Mutating a minibinder against a bacterial HutD family protein

The binder covers a patch of strands and loops on a bacterial HutD family protein, where exposed hydrophobic side chains and backbone lie between outlying arginines. Every structure and binding outcome here is computed, and none is measured.

Target sequence: MRHLTVSDYREMPWANGRGKTVELLRVEDAQGLLYRLSMAAVVEDGPFSIFPGIERNLTVIMGPGFDLVGEGIALRALALVPVAFPGDVAVRAVGTAGAQSDDFNVMTARRLPKPQVTVEHDGSKLAAGGTLCLFALGPVAVNGVAMARHDLILTEGPATVTGRWPVIAVRLAV

Starting binder, 77 residues: MITDDDVDDLFRELQRILFKHKGYFSEEQLLEIQVKLHKVHEALLDEVWRANGGGSDSGSEARKAARARRQLLRRRQ

The two are predicted to dock like this:
Amino acid sequence: MRHLTVSDYREMPWANGRGKTVELLRVEDAQGLLYRLSMAAVVEDGPFSIFPGIERNLTVIMGPGFDLVGEGIALRALALVPVAFPGDVAVRAVGTAGAQSDDFNVMTARRLPKPQVTVEHDGSKLAAGGTLCLFALGPVAVNGVAMARHDLILTEGPATVTGRWPVIAVRLAV
Amino acid sequence: MITDDDVDDLFRELQRILFKHKGYFSEEQLLEIQVKLHKVHEALLDEVWRANGGGSDSGSEARKAARARRQLLRRRQ
């Protein structure tokens, strides 16, 4: 079981200077990016970056959310509701109404099965299988290990969530 | 008849108002309110699902699957 904190993460300013991405974890194989976990903010309507061959899963973790629109895409990114979309199709955030929303992102190479992403609460029991990434939205315990807000735990074993604050659980088939 | 979109719009507007006034709250308070709003949001979606002829409490997975299917159909518009 691996426990990461904010001090382990990489801040990555955007090329346009209007924001930053916090990269929690990046894993590559011989073919390139395998999976990546990150946080970012959406502060206004506008286009998302294009990532060839990538599937995305986005969860708004703070703020009112927004809609994602593009060719073949019409999704509602509501607070604490994971949404999946292809990362290499042009999409735009719309309906922000000038309100910032912070989001948690999962990117996976299309050669992988799509990740399972859920919001889990006190008493949740998660079975073993693949890699389970648990992202804390506030102070919470996973298998008795205390997590601070925005901590990340990686495990291959089963997990039990205990405490007042939920986690985002990402199950990767790796 | 009330739809999933009506419920979603209600809760988005509540959160827009909340975050317009976020300076009155700590981040911990904002997160607590968002978690509570999310739970009520899901409960209302479950009630709407049942009122529209959906399943029992075990039907929340069926509701989520039906919602995902409807979003795919809207993508074709």

The binder's first helix lies along target R76, L78 and M62 to P64, while its second runs past target L80, H121, L137, R149 and R164 to P166. The third helix makes little contact. Mutations always refer to the binder, and each mutant is built on the running best, initially the starting design.

1. This mutant combines F11Y and Q15L in the first helix with A66P in the third. Q15 packs against target P64, while F11 and A66 have no steady contact. The predicted interaction gains strength over the starting design, and all three mutations are carried forward. Y11 lies against target L78 and A79 and hydrogen-bonds to the A79 backbone, L15 keeps the contact with P64, and P66 stays off the target. Binder Q34 and H38 also gain hydrogen bonds to the backbone of target I61 and L80, respectively. The tyrosine hydroxyl and a nonpolar neighbour for the proline ring plausibly help, though no mutation is tested alone.

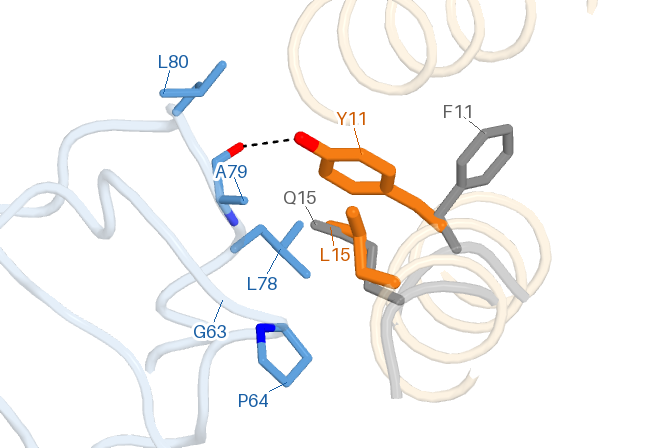
Q15L and F11Y beside target P64, L78 and A79, with old side chains gray, new ones orange and target residues blue. Only one of the repeated predictions is pictured each time, with dashes for its possible hydrogen bonds; the discussion ignores those that don't recur across predictions.

2. H38F and D46N alter the second helix, and R75A the third. H38 packs on target L80 and hydrogen-bonds to its backbone, D46 has no steady contact, and R75 grazes target L75 and P86. With these mutations, the modelled interaction is essentially undisturbed, so the running best stays. F38 rests against target L80, V81 and H121, while N46 and A75 make no lasting contact. Broader nonpolar packing may offset the lost hydrogen bond.

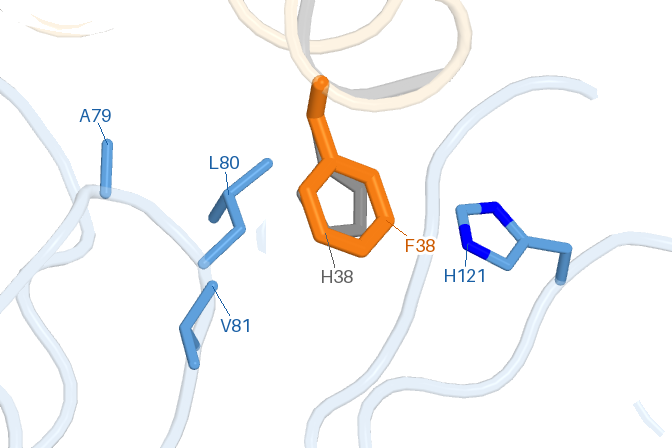
H38F with target A79, L80, V81 and H121.

3. Q34V and H41R both lie in the second helix. Q34 hydrogen-bonds to the backbone of target I61 and G63 and packs on A79, while H41 only brushes target L78. The mutant's predicted affinity is higher, and it becomes the running best with both mutations. V34 now sits against target L80, and R41 against V81. In the first helix, D5 and D8 gain a salt bridge and a backbone hydrogen bond, respectively, with target R76, and L15 reaches L78, although R12 loses target F66. A compact nonpolar residue may suit this hydrophobic stretch better than glutamine, despite the hydrogen bonds given up, but R41 could equally contribute.

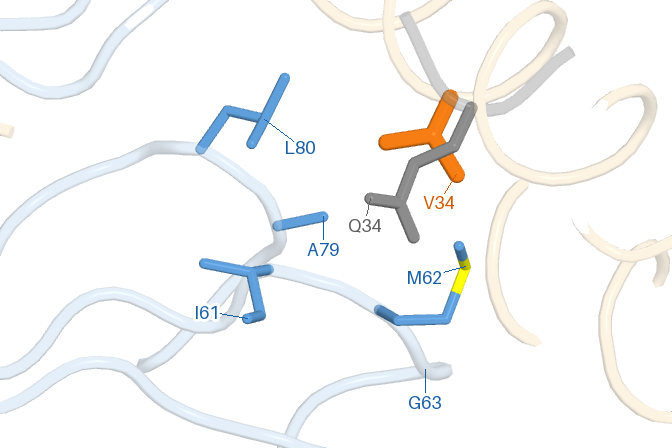
Q34V with target I61, M62, G63, A79 and L80.

4. R12F and F19Y change the first helix, and E32G the second. R12 forms a salt bridge with target D67 and packs on L78, close to the like-charged R76. F19 covers target M62, G63 and P64, and E32 pairs with target R164 while touching W165. With all three present, the binder's hold is predicted to loosen greatly, and the mutant is dropped. F12 packs on target R76 and L78, Y19 keeps the old contacts and adds a hydrogen bond to the G63 backbone, and G32 scarcely reaches W165. The binder shifts, and its D5 and D8 let go of target R76. Losing salt bridges on both helices is a likely cause, and glycine may also weaken its helix, but the effects cannot be separated.

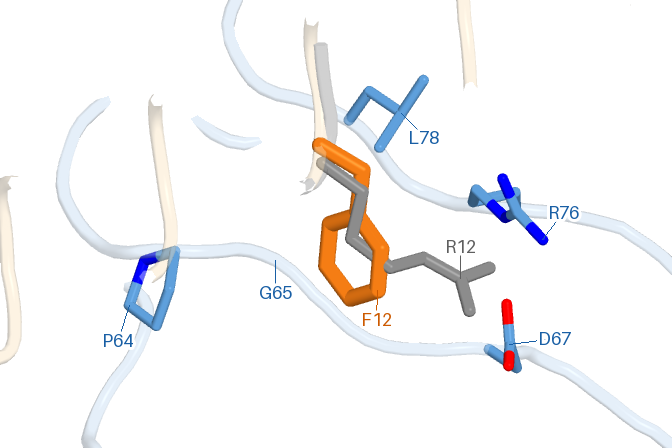
R12F with target P64, D67, R76 and L78.

5. K39R lengthens a second-helix side chain that packs on target H121, and Q77R changes the binder's last residue, which has no steady contact. Placed in the running best, the pair leaves predicted binding about where it was and is not kept. The pose shifts and R39 adds a hydrogen bond to H121, while R77 remains free. An exposed hydrogen bond may gain little over bonding to water.

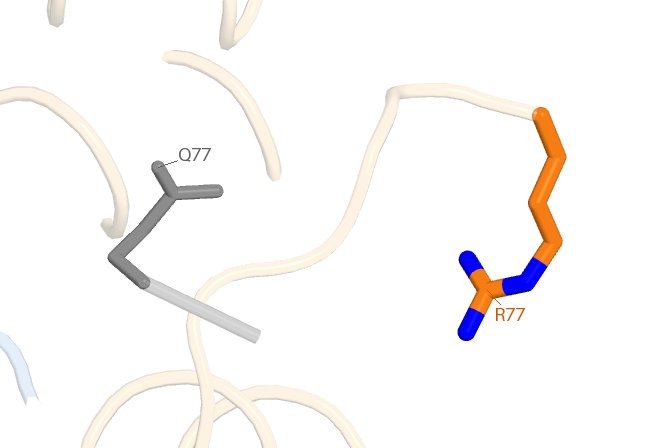
Q77R, with the old binder laid onto the new pose and no target residue near enough to draw.

6. R75A and Q77R sit at the binder's C-terminal end, where R75 now skims target Q116 and Q77 has no stable partner. The computed interaction keeps roughly the strength of the running best, which stands. Neither new residue holds a contact, suggesting that this end contributes little.

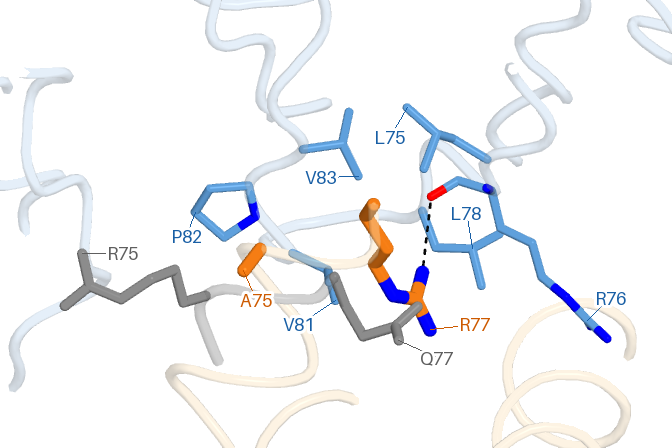
Q77R and R75A with target L75, R76, L78 and V81 to V83, the old binder laid onto the new pose.

7. K39R and R75A return with G55S, in the loop after the second helix. K39 touches target H121, R75 grazes target Q116, and G55 has no steady contact. The predicted interaction is little affected, and nothing is carried forward. R39 again hydrogen-bonds to H121, while S55 and A75 stay clear of the target, which probably explains their tolerance.

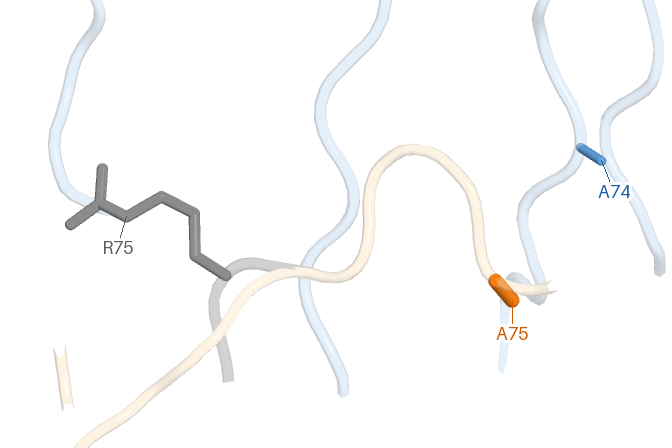
R75A near target A74, with the old binder laid onto the new pose.

8. F19Q in the first helix is paired with V35F in the second. F19 lies over target M62, G63 and P64, and V35 against target P166. The mutant's modelled affinity is lower than that of the running best, so it is set aside. Q19 leaves its patch and hydrogen-bonds to the backbone of target Q100, while F35 touches both H121 and P166. The binder moves, gaining some contacts through Y11 and R12, but D8 loses target R76 and L15 loses target L78. Removing the aromatic cover at 19, crowding the interface at 35, or both could be responsible.

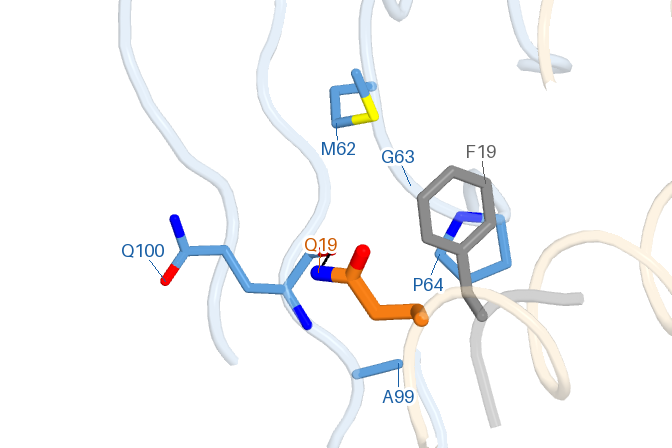
F19Q with target M62, G63, P64, A99 and Q100.

9. K39R, at the contact with target H121, comes with R70K, at a third-helix position that has no steady partner. The binder's hold is expected to stay much the same, and the running best is retained. R39 makes its hydrogen bond to H121 and K70 remains off the target. Both swaps preserve charge, which fits the lack of change.

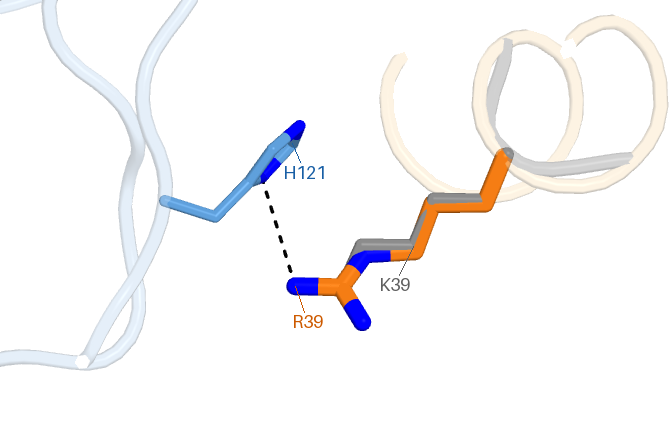
K39R beside target H121.

10. H21N in the first helix joins Q77R, and neither original residue has a lasting target contact. Together they leave computed binding where it was and are not adopted. N21 makes no contact, R77 just reaches target G72, and binder L31 loses target L137, apparently at little cost.

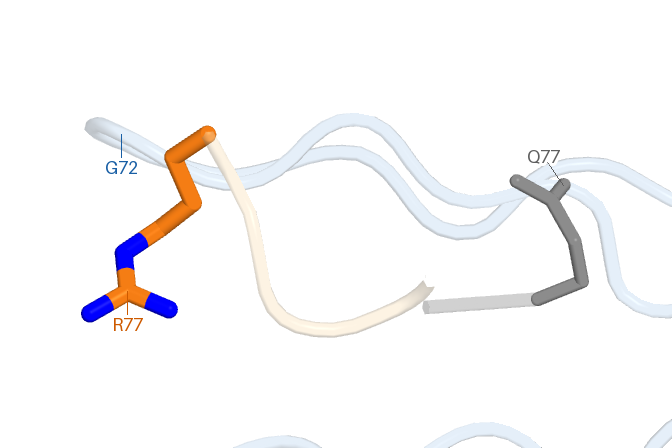
Q77R near target G72, with the old binder laid onto the new pose.

11. K39R, R75A and Q77R are combined, replacing a residue on target H121, one brushing target Q116, and the free terminal residue. The predicted interaction matches that of the running best, which stays. The pose shifts and R39 bonds to H121, while A75 and R77 have no steady partners. Mutations that seem neutral in pairs show no added benefit together.

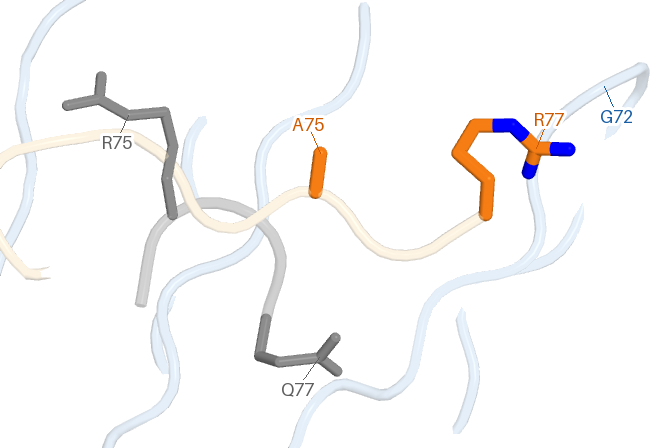
R75A and Q77R near target G72, with the old binder laid onto the new pose.

12. L30A and E47I in the second helix accompany Q77R. L30 packs against target M62, whereas E47 and Q77 have no steady contact. The modelled interaction is largely undisturbed, and the mutations are not kept. A30 only grazes M62, I47 and R77 remain free, and the binder shifts so that L15 loses target P64. L30 may be dispensable because binder F19 and L31 also cover M62 in the running best.

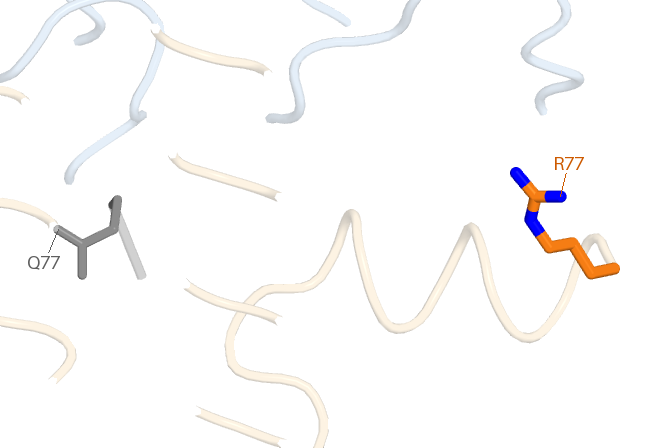
Q77R, with the old binder laid onto the new pose and no target residue within drawing range.

13. K39R, facing target H121, is tried with E61D, at a loop position with no stable contact. Predicted affinity is about the same, so the running best remains. R39 hydrogen-bonds to H121, D61 stays unengaged, and binder R12 gains packing against target R76. The recurring bond to H121 again seems to add little.

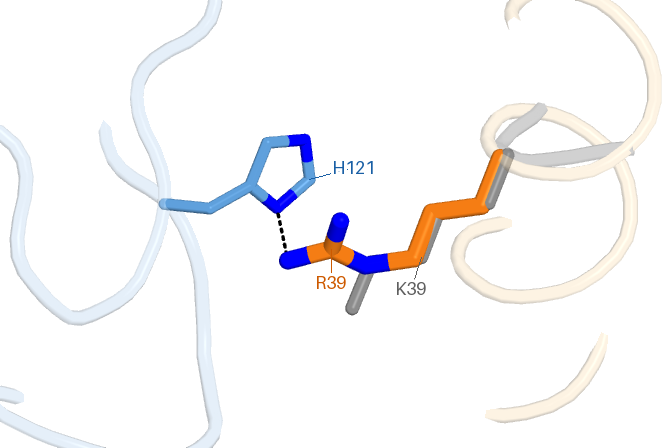
K39R with target H121.

14. L73A in the third helix is paired with Q77R, and neither old side chain steadily touches the target. With both present, the binder's grip is expected to hold level, and the running best is unchanged. The pose shifts, A73 makes no contact and R77 brushes target I73, consistent with an end that lies outside the main interface.

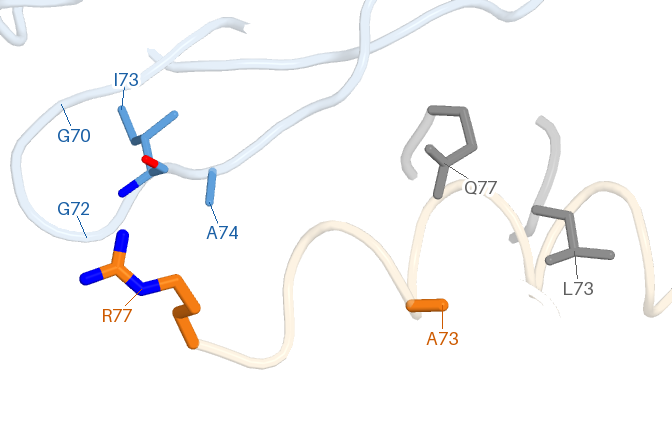
Q77R and L73A near target G70, G72, I73 and A74, with the old binder laid onto the new pose.

15. R16Y changes the first helix, where R16 lightly touches target P64 and G95, and K39A removes the side chain resting on target H121. The pair leaves predicted binding about where it was and is not carried forward. Y16 grazes target P64 and A97, and A39 loses H121. The pose shifts, and binder D5 loses its salt bridge to target R76. Since lysine, arginine and alanine at 39 all appear in similarly performing designs, that contact is probably minor.

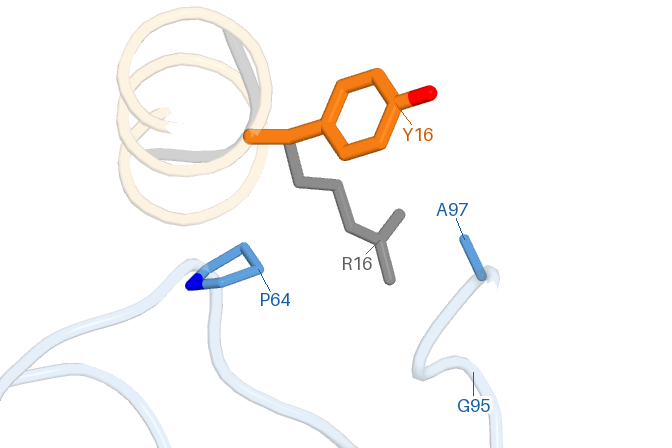
R16Y with target P64, G95 and A97.

The best design overall is mutant 3, carrying F11Y, Q15L, Q34V, H41R and A66P. It is predicted to bind far better than the starting design, with a confidently modelled interface.

Final binder: MITDDDVDDLYRELLRILFKHKGYFSEEQLLEIVVKLHKVREALLDEVWRANGGGSDSGSEARKAPRARRQLLRRRQ

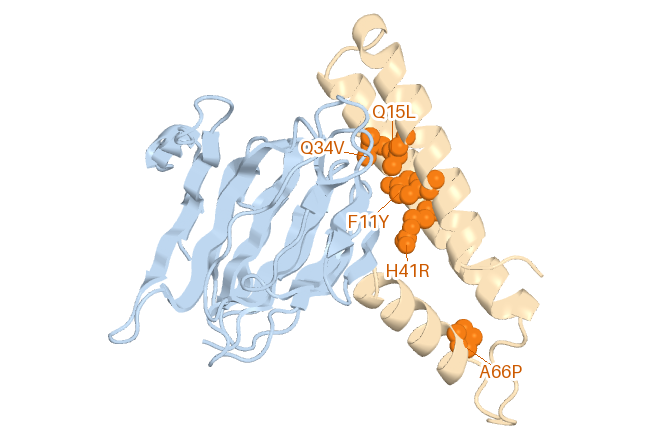
The final complex, with the target pale blue, the binder pale orange and side chains that differ from the start as orange spheres.

Against this target, the predictions favor two helices with a hydrophobic centre and complementary charges around it. The centre uses tyrosine at binder position 11 for target L78 and the A79 backbone, leucine at 15 for P64, L78 and A79, and an aromatic ring at 19 over M62 to P64. On the second helix, binder L31 meets target M62, L137 and W165, and compact valines at 34 and 35 meet L80 and P166. Either histidine or phenylalanine at 38 can cover target L80, and binder R41 rests on V81.

Around this centre, the favored design sets acidic binder residues 5, 8 and 9 near target R76, binder R12 opposite target D67, binder E27 opposite target R149, and binder E28 and E32 opposite target R164. The predictions argue against removing the charges at 12 and 32 together, and against combining a polar residue at 19 with a bulky one at 35, although those mutations are only tested in groups. They show little to gain from the substitutions tried at 16, 30 and 39, in the long loop or at the C-terminal end.